Student: Which surface of the target does this antibody Fv cover?

Tutor: A patch of helices and loops on the cyclic di-GMP phosphodiesterase response regulator RpfG, from the Terrabacteria group, mixing aromatic, aliphatic and charged side chains. Every binding effect here, like every structure, is computed rather than measured.

Student: The target sequence, possibly a single domain, is: MLPIADWVLKHHEWWNGGGYPLALSGEEIPLECRILAIADAYDAMTSDRPYRKAMSHAAAVKELQAYSGRQFDPSLVDIFTSIYGEHA

The starting Fv, numbered sequentially along each chain, is: VH: EVHLLESGGNLVQPGGSLRLSCAASGFTIDDYPMSWVRQAPGKGLEWVSGVSGIDDTIDYADAVKGRFTITRDNSKNTLYLQMNSLRAEDTAIYYCAKDLRPITPGAFDSWGQGTLVTVSS VL: DIQMTQSPSSLSASVGDRVTITCQASQDISNFLAWYQQKPGKAPELRIYDASTLQTGVPSRFSGSGSGTDFTFTISSLQPEDIATYYCQQDFKRLLTFGPGTKVDIK

Here is the predicted structure of the unmutated complex.
Amino acid sequence: MLPIADWVLKHHEWWNGGGYPLALSGEEIPLECRILAIADAYDAMTSDRPYRKAMSHAAAVKELQAYSGRQFDPSLVDIFTSIYGEHA
Amino acid sequence: EVHLLESGGNLVQPGGSLRLSCAASGFTIDDYPMSWVRQAPGKGLEWVSGVSGIDDTIDYADAVKGRFTITRDNSKNTLYLQMNSLRAEDTAIYYCAKDLRPITPGAFDSWGQGTLVTVSS
Amino acid sequence: DIQMTQSPSSLSASVGDRVTITCQASQDISNFLAWYQQKPGKAPELRIYDASTLQTGVPSRFSGSGSGTDFTFTISSLQPEDIATYYCQQDFKRLLTFGPGTKVDIK
């Protein structure tokens, strides 16, 4: 119960401390929340919505990289793009 | 072509309410963060409120928190600003602005013409 | 909140002059800075984002530089249509803030 509620509470925290509710920064943010932030943004960009077509994988990766060091943990962005972002 | 058209600005007394509308065309309002930015006569730009494109997170400047409510109606491709408990210092031109990037409000690549709100007794 | 300052508050220059405007942030904002041009009676228009990237359609005489806390906006050869007020804006944190503006006129 508490770890899941904690992750829901903190997955809007930004790597740079500009998020909410606690304005945690860097490694003060639980690892699970830092991963969830990237995964949620990627999923939202690459999924169809009632009023928006999905972005391509390449476009979504560029957006994650543009926000690296702001919202997203730079190390996790690098890992994500090296494992899941490259296509042939 | 992206186009934003604000409406609803008017003369109101202190303590009054107004609802501003921003009709969007040329893009889907759900695709991008949207913001309201105001400019008091002869003054600079002040960000008022924004809604994120990804998780619909809403933020307000401290000066308007608790009095203003931003909403987005994707079915009408329209952004709204409900302004309650208006004060003289809320007098400004209110601009609707579209974000360049899809995640959170940042740089605004498209702006409406603005709508004038005057709060005076 | 991140406070933004601009210098100068106003300037006058001749057509063809190089014009430089500076913007300072109260904390390190990396390259998360935008510049807007606002002509009298008009809405602002984006000129530069990410400190140095020209928005599509912006003339090459406009440029931006800097990172961290100190940023510069330059017009390499001032033209009559560049009469406007110029604002910097940080988008490093979610509570966005603008500089107070720099008014640019022609002598």
């Amino acid at each position: 119960m508490l770890p899941i509620a904690d992750w829901v509470l903190k997955h809007h925290e930004w790597w740079n401390g500009g998020g909410y509710p606690l304005a945690l920064s860097g490694e003060e943010i639980p690892l699970e929340c830092r991963i969830l932030a990237i995964a949620d943004a990627y999923d939202a960009m690459t999924s169809d919505r009632p009023y928006r077509k999905a972005m391509s994988h390449a476009a979504a990766v560029k957006e994650l990289q543009a926000y690296s060091g702001r919202q997203f943990d730079p190390s996790l962005v690098d890992i994500f793009t090296s494992i899941y972002g490259e296509h042939a | 072509e992206v186009h934003l058209l604000e409406s609803g600005g008017n003369l109101v007394q202190p303590g009054g309410s107004l609802r501003l509308s921003c009709a969007a065309s040329g893009f889907t309002i759900d695709d991008y963060p949207m913001s309201w930015v105001r400019q008091a006569p002869g003054k600079g730009l002040e960000w008022v409120s924004g809604v994120s494109g990804i998780d619909d997170t809403i933020d307000y400047a401290d000066a308007v928190k608790g009095r203003f409510t931003i909403t987005r109606d994707n079915s009408k491709n329209t952004l709204y600003l409900q302004m309650n408990s208006l004060r003289a210092e809320d007098t400004a031109i209110y601009y609707c602005a579209k974000d360049l990037r899809p995640i959170t409000p940042g740089a605004f690549d498209s702006w409406g013409q603005g709508t004038l709100v005057t709060v005076s007794s | 909140d991140i406070q933004m300052t601009q210098s100068p508050s106003s300037l006058s220059a001749s057509v063809g002059d190089r014009v430089t405007i500076t913007c300072q942030a109260s904390q390190d904002i990396s390259n998360f800075l935008a510049w807007y041009q606002q002509k009298p009676g008009k809405a602002p228009e984006l000129r530069i984002y990410d400190a140095s990237t020209l928005q599509t359609g912006v003339p090459s005489r406009f440029s931006g530089s800097g990172s961290g806390t100190d940023f510069t906006f330059t017009i390499s050869s001032l033209q009559p249509e560049d009469i406007a007020t110029y604002y910097c804006q940080q988008d490093f944190k979610r509570l966005l803030t603008f500089g107070p503006g720099t008014k640019v006129d022609i002598k």

What happens with VH p.Gly53Phe and p.Asp55Ile?

Tutor: Predicted binding is about the same, so the start remains the current lead. In CDR-H2, Phe53 keeps glycine's backbone hydrogen bond to target Arg49, while Ile55 only grazes target His12, Ala41 and Gln71. The added hydrophobic bulk apparently finds little to grip.

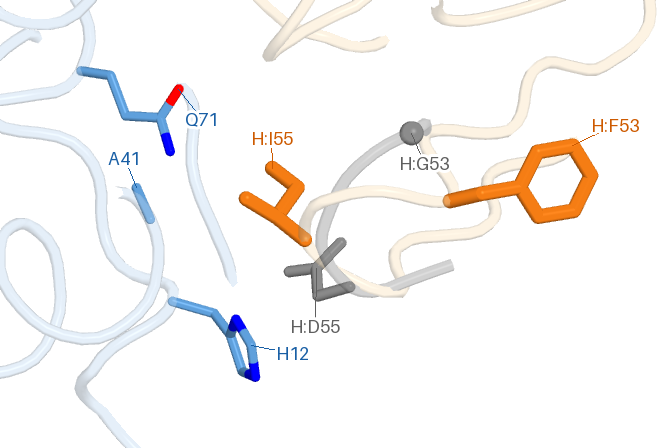
VH p.Asp55Ile and p.Gly53Phe near target His12, Ala41 and Gln71, with old side chains gray, new ones orange and target residues blue. Here and below, any dashes link polar atoms that lie close in one sampled model; the text follows the consensus of the predictions, so the two can differ.

Student: And VH p.Thr57Val with VL p.Lys93Trp?

Tutor: Predicted binding hardly changes, and neither is kept. Lacking a hydroxyl, VH Val57 loses the hydrogen bond to target Tyr20 but still rests against it. VL Trp93 extends lysine's contact with target Gly18 to Gly17.

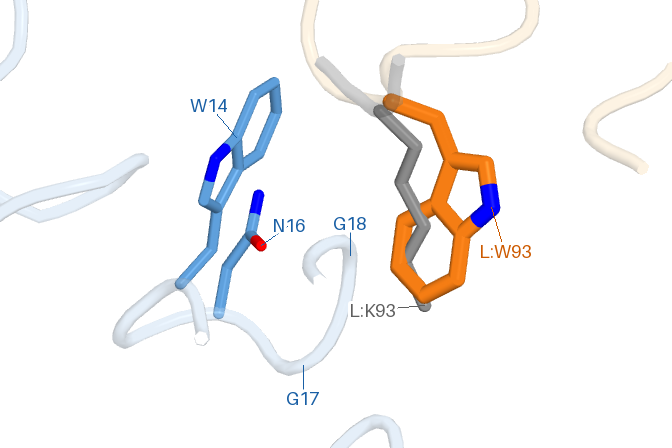
VL p.Lys93Trp beside target Trp14, Asn16, Gly17 and Gly18.

Student: What about VL p.Asp91Glu and p.Arg94Lys, in CDR-L3?

Tutor: This mutant is predicted to bind worse, with no reliable placement on the target. In the current lead, Asp91 makes a backbone hydrogen bond to target Arg70, while Arg94 lies against target Trp14 and bonds to the backbone of Gly18 and Gly19. Both charges are preserved, so shape may matter.

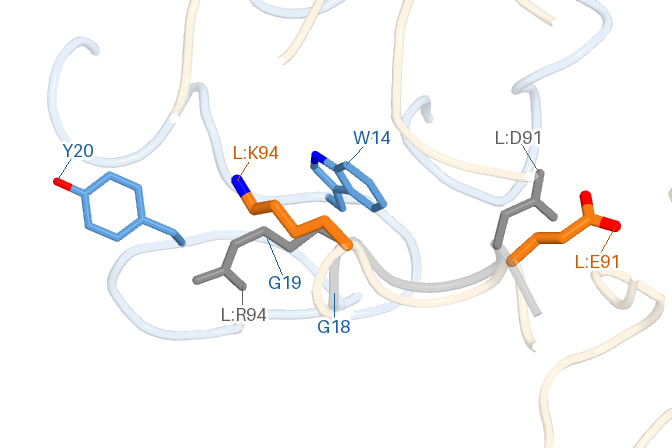
VL p.Arg94Lys and p.Asp91Glu with target Trp14, Gly18, Gly19 and Tyr20.

Student: How does VH p.Ile103Thr with VL p.Phe32His fare?

Tutor: It is predicted to bind worse, and its position is uncertain. VH Ile103, in CDR-H3, normally nestles against target Met45, Tyr67 and Phe72, and VL Phe32, in CDR-L1, against target Arg70. Smaller, more polar replacements plausibly weaken that packing.

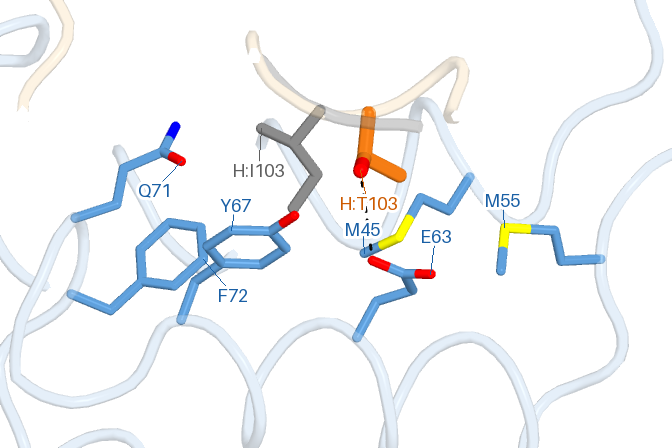
VH p.Ile103Thr among target Met45, Met55, Glu63, Tyr67, Gln71 and Phe72.

Student: And VH p.Arg101Phe and p.Thr104Tyr with VL p.Asp91Asn?

Tutor: The mutant is expected to bind worse, without a dependable modelled complex. Phenylalanine cannot reproduce VH Arg101's salt bridge to target Glu63, and tyrosine may crowd VH Thr104's place beside target Trp14, Arg70 and Gln71. VL position 91 also loses its charge near Arg70, so the cause is unresolved.

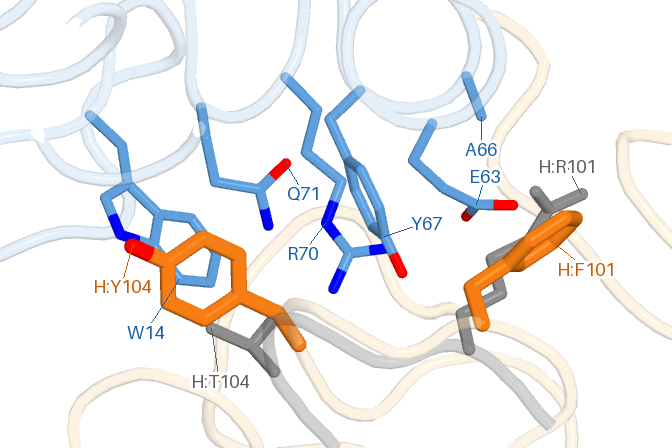
VH p.Thr104Tyr and p.Arg101Phe with target Trp14, Glu63, Ala66, Tyr67, Arg70 and Gln71.

Student: What does VH p.Pro102Val do alone?

Tutor: It is predicted to bind better and becomes the current lead. Valine keeps proline's contacts with target Met55 and Glu63, reaches Met45, and adds a backbone hydrogen bond to Glu63. Proline has no amide hydrogen, so freeing that donor may help, along with the extra packing.

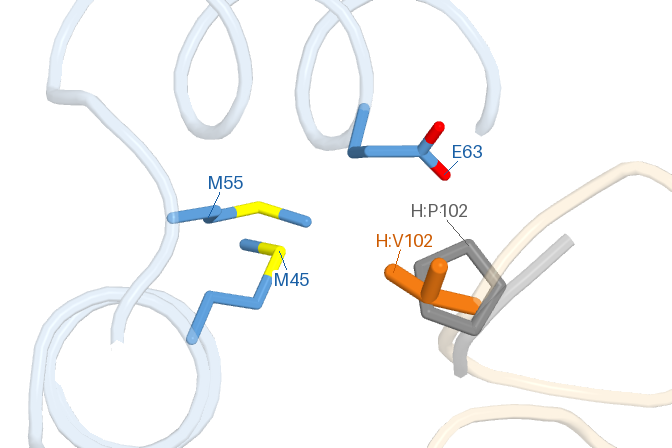
VH p.Pro102Val beside target Met45, Met55 and Glu63.

Student: And VL p.Phe92Met?

Tutor: That one is predicted to bind worse. Methionine retains the packing and backbone hydrogen bond with target Asn16, but loses the backbone bond to Arg70. The rigid phenyl ring may position CDR-L3 better than a flexible chain.

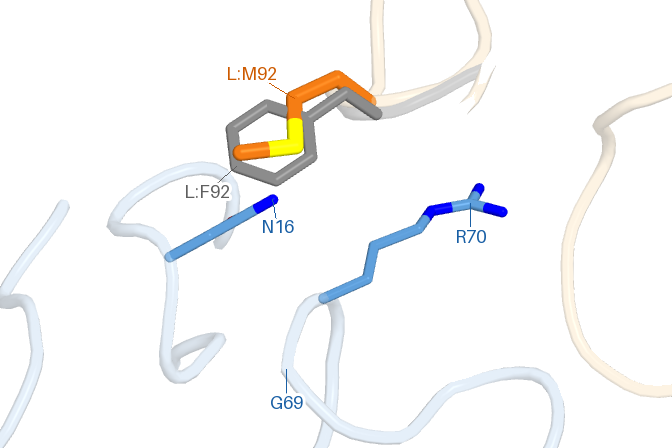
VL p.Phe92Met near target Asn16, Gly69 and Arg70.

Student: What about VH p.Asp30Met and p.Asp31Lys, in CDR-H1?

Tutor: Predicted binding stays similar, and the current lead stands. The aspartates' respective salt bridges to target Arg49 and Arg52 disappear, and both new side chains lean on Arg52. Those charge pairs seem dispensable, perhaps because water competes for them.

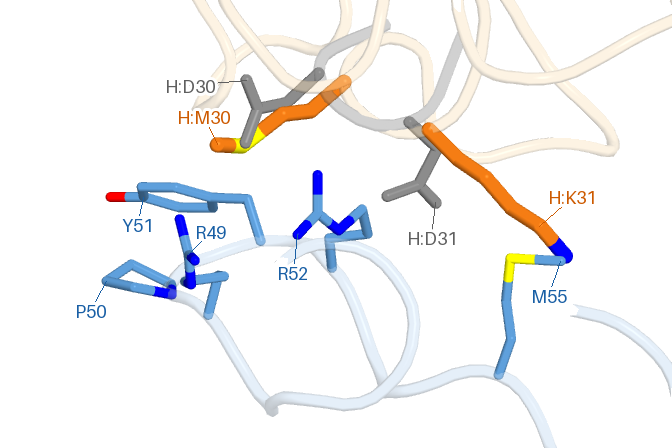
VH p.Asp30Met and p.Asp31Lys with target Arg49, Pro50, Tyr51, Arg52 and Met55.

Student: How about VH p.Asp31Ser, p.Asp55Glu and p.Thr104Gly?

Tutor: Together they are predicted to bind better, and all three enter the current lead. Ser31 still touches target Arg52, without the salt bridge, and the longer Glu55 hydrogen-bonds to target His12. Gly104 gives up threonine's contact with target Trp14 and bonds through its backbone to Arg70 and Gln71, while VH Ile103 gains contacts with target Glu63 and Leu64. Glycine may let the loop settle closer, though no mutation can be credited individually.

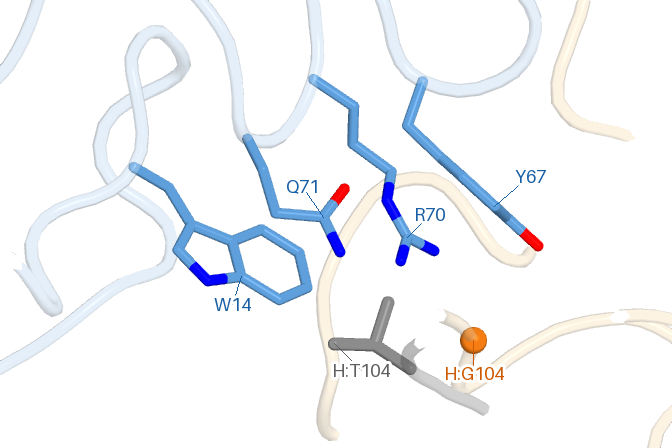
VH p.Thr104Gly beside target Trp14, Tyr67, Arg70 and Gln71.

Student: And VH p.Arg101Thr and p.Val102Gly with VL p.Phe92Tyr?

Tutor: This combination is predicted to bind far worse. VH Arg101 lies along target Glu63, Ala66 and Tyr67, whereas threonine reaches only Tyr67. VH Gly102 keeps its backbone bond but loses valine's packing against target Met55 and Glu63. VL Tyr92 meets target Asn16 as before, so the reduced CDR-H3 packing is the likelier cause.

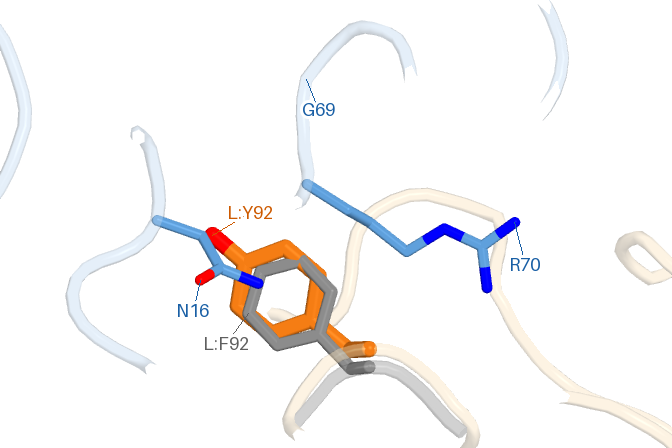
VL p.Phe92Tyr near target Asn16, Gly69 and Arg70.

Student: What of VH p.Ile54Phe and p.Arg101Phe with VL p.Asp91Arg?

Tutor: The prediction is much worse binding. VH Phe54 still touches target Ala41 and Ala44, and VH Phe101 keeps arginine's neighbors. VL Arg91 gains a hydrogen bond to target Tyr67 but brings positive charge close to Arg70. Repulsion could contribute, although the mutations' effects cannot be separated.

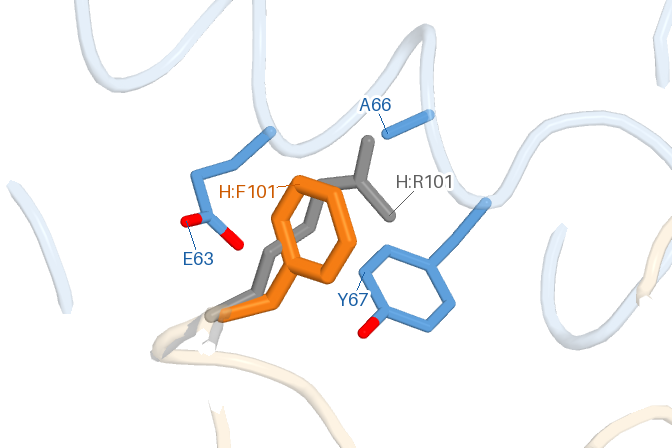
VH p.Arg101Phe against target Glu63, Ala66 and Tyr67.

Student: And VH p.Asp30Gly with VL p.Arg94Ile?

Tutor: The pair is predicted to bind better and is carried into the current lead. VH Gly30 loses the contact with target Tyr51 and just brushes Arg52. VL Ile94 gives up target Tyr20 but keeps Trp14, a suitable partner for a hydrophobic side chain. Meanwhile VL Lys93 gains a hydrogen bond to target Asn16, and VH Gly104 one to Tyr67. Either mutation could be responsible.

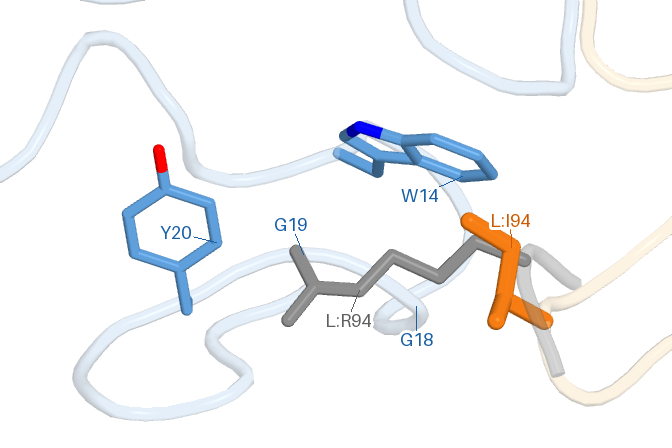
VL p.Arg94Ile with target Trp14, Gly18, Gly19 and Tyr20.

Student: What about VH p.Ile103Lys with VL p.Phe92Arg?

Tutor: It is predicted to bind far worse, and no trustworthy arrangement emerges. Lysine would put a charge where VH Ile103 meets target Met45, Tyr67 and Phe72, which is probably costly. Arginine also replaces the VL ring resting on target Asn16.

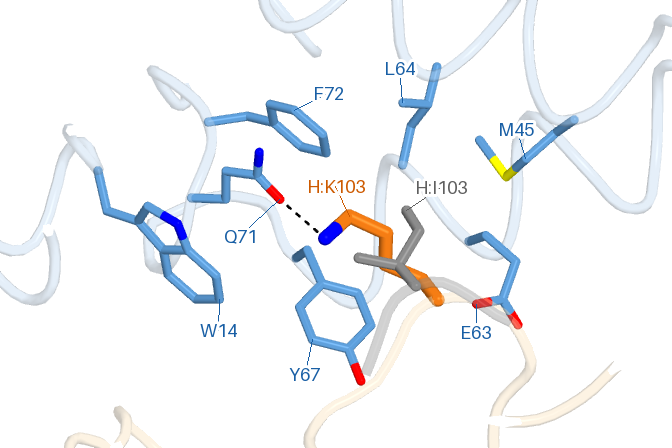
VH p.Ile103Lys among target Trp14, Met45, Glu63, Leu64, Tyr67, Gln71 and Phe72.

Student: And VH p.Arg101Phe with VL p.Phe32Leu?

Tutor: Much worse binding is predicted. VH Phe101 preserves the contacts with target Glu63, Ala66 and Tyr67, but lacks a positive charge to complement Glu63. VL Leu32 keeps target Arg70 and loses Tyr67. A new salt bridge from VL Asp91 to Arg70 apparently fails to compensate.

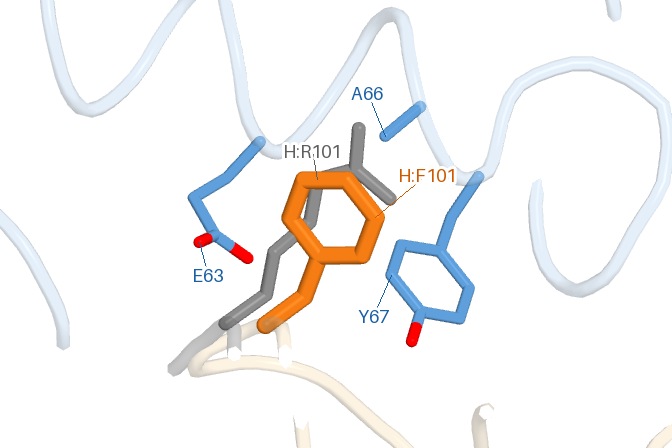
VH p.Arg101Phe beside target Glu63, Ala66 and Tyr67.

Student: How do VH p.Ser31Asp and p.Arg101Lys with VL p.Asp91Leu fare?

Tutor: They are predicted to bind far worse, with the Fv's placement in doubt. VH Asp31 restores the starting residue near target Arg52. VH Lys101 keeps the charge near target Glu63 but lacks arginine's flat guanidinium, and VL Leu91 removes an acid near target Arg70. Which matters most is unclear.

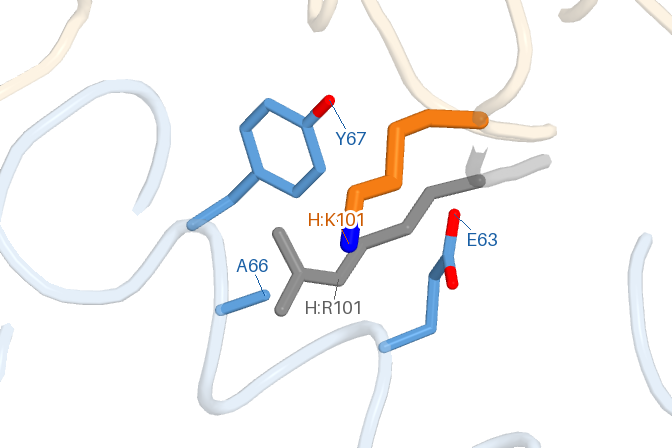
VH p.Arg101Lys with target Glu63, Ala66 and Tyr67.

Student: And VL p.Ile94Trp?

Tutor: On its own, it is predicted to bind far worse. Tryptophan touches target Trp14, as isoleucine does, but contacts shift elsewhere. VL Phe32 loses target Tyr67, and hydrogen bonds vanish from VH Gly104 to target Arg70 and from VL Lys93 to target Asn16. The large ring may displace the neighboring loops.

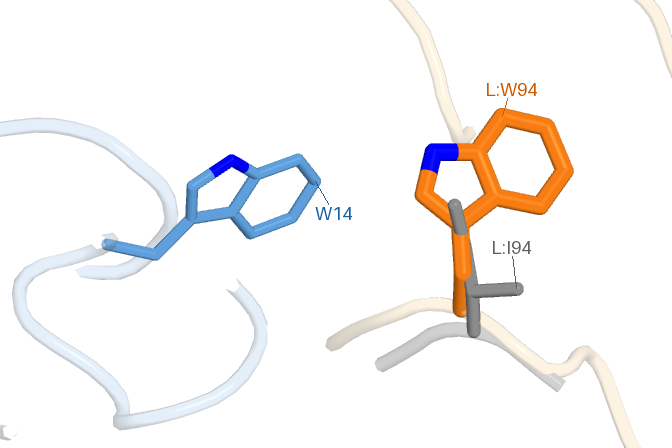
VL p.Ile94Trp against target Trp14.

Student: Which design comes out best overall?

Tutor: The one carrying VH p.Asp30Gly, p.Asp31Ser, p.Asp55Glu, p.Pro102Val and p.Thr104Gly with VL p.Arg94Ile. It is predicted to bind far better than the start, with moderate confidence in the modelled interface.

Its sequence is: VH: EVHLLESGGNLVQPGGSLRLSCAASGFTIGSYPMSWVRQAPGKGLEWVSGVSGIEDTIDYADAVKGRFTITRDNSKNTLYLQMNSLRAEDTAIYYCAKDLRVIGPGAFDSWGQGTLVTVSS VL: DIQMTQSPSSLSASVGDRVTITCQASQDISNFLAWYQQKPGKAPELRIYDASTLQTGVPSRFSGSGSGTDFTFTISSLQPEDIATYYCQQDFKILLTFGPGTKVDIK

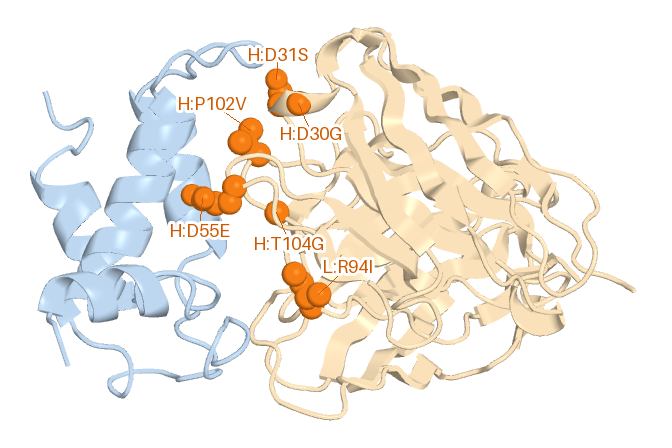
The final complex, with the target pale blue, the binder pale orange and side chains that differ from the start as orange spheres.

Student: So what does this target want from a binder?

Tutor: The predictions favor an interface carried by CDR-H3 and the VL loops. In VH, they favor arginine at 101 along target Glu63 and Tyr67, valine at 102 with its backbone free to bond, isoleucine at 103 against target Met45, Tyr67 and Phe72, and glycine at 104 bonding to target Arg70 and Gln71. In VL, they favor phenylalanines at 32 and 92, aspartate at 91 near target Arg70, and isoleucine at 94 against target Trp14. The CDR-H1 salt bridges look optional.

Avoid methionine at VL 92 and tryptophan at VL 94, each disfavored alone. Polar residues at VH 103, and replacements of VH Arg101 or VL Asp91, also look unfavorable, though that evidence comes only from combined mutations.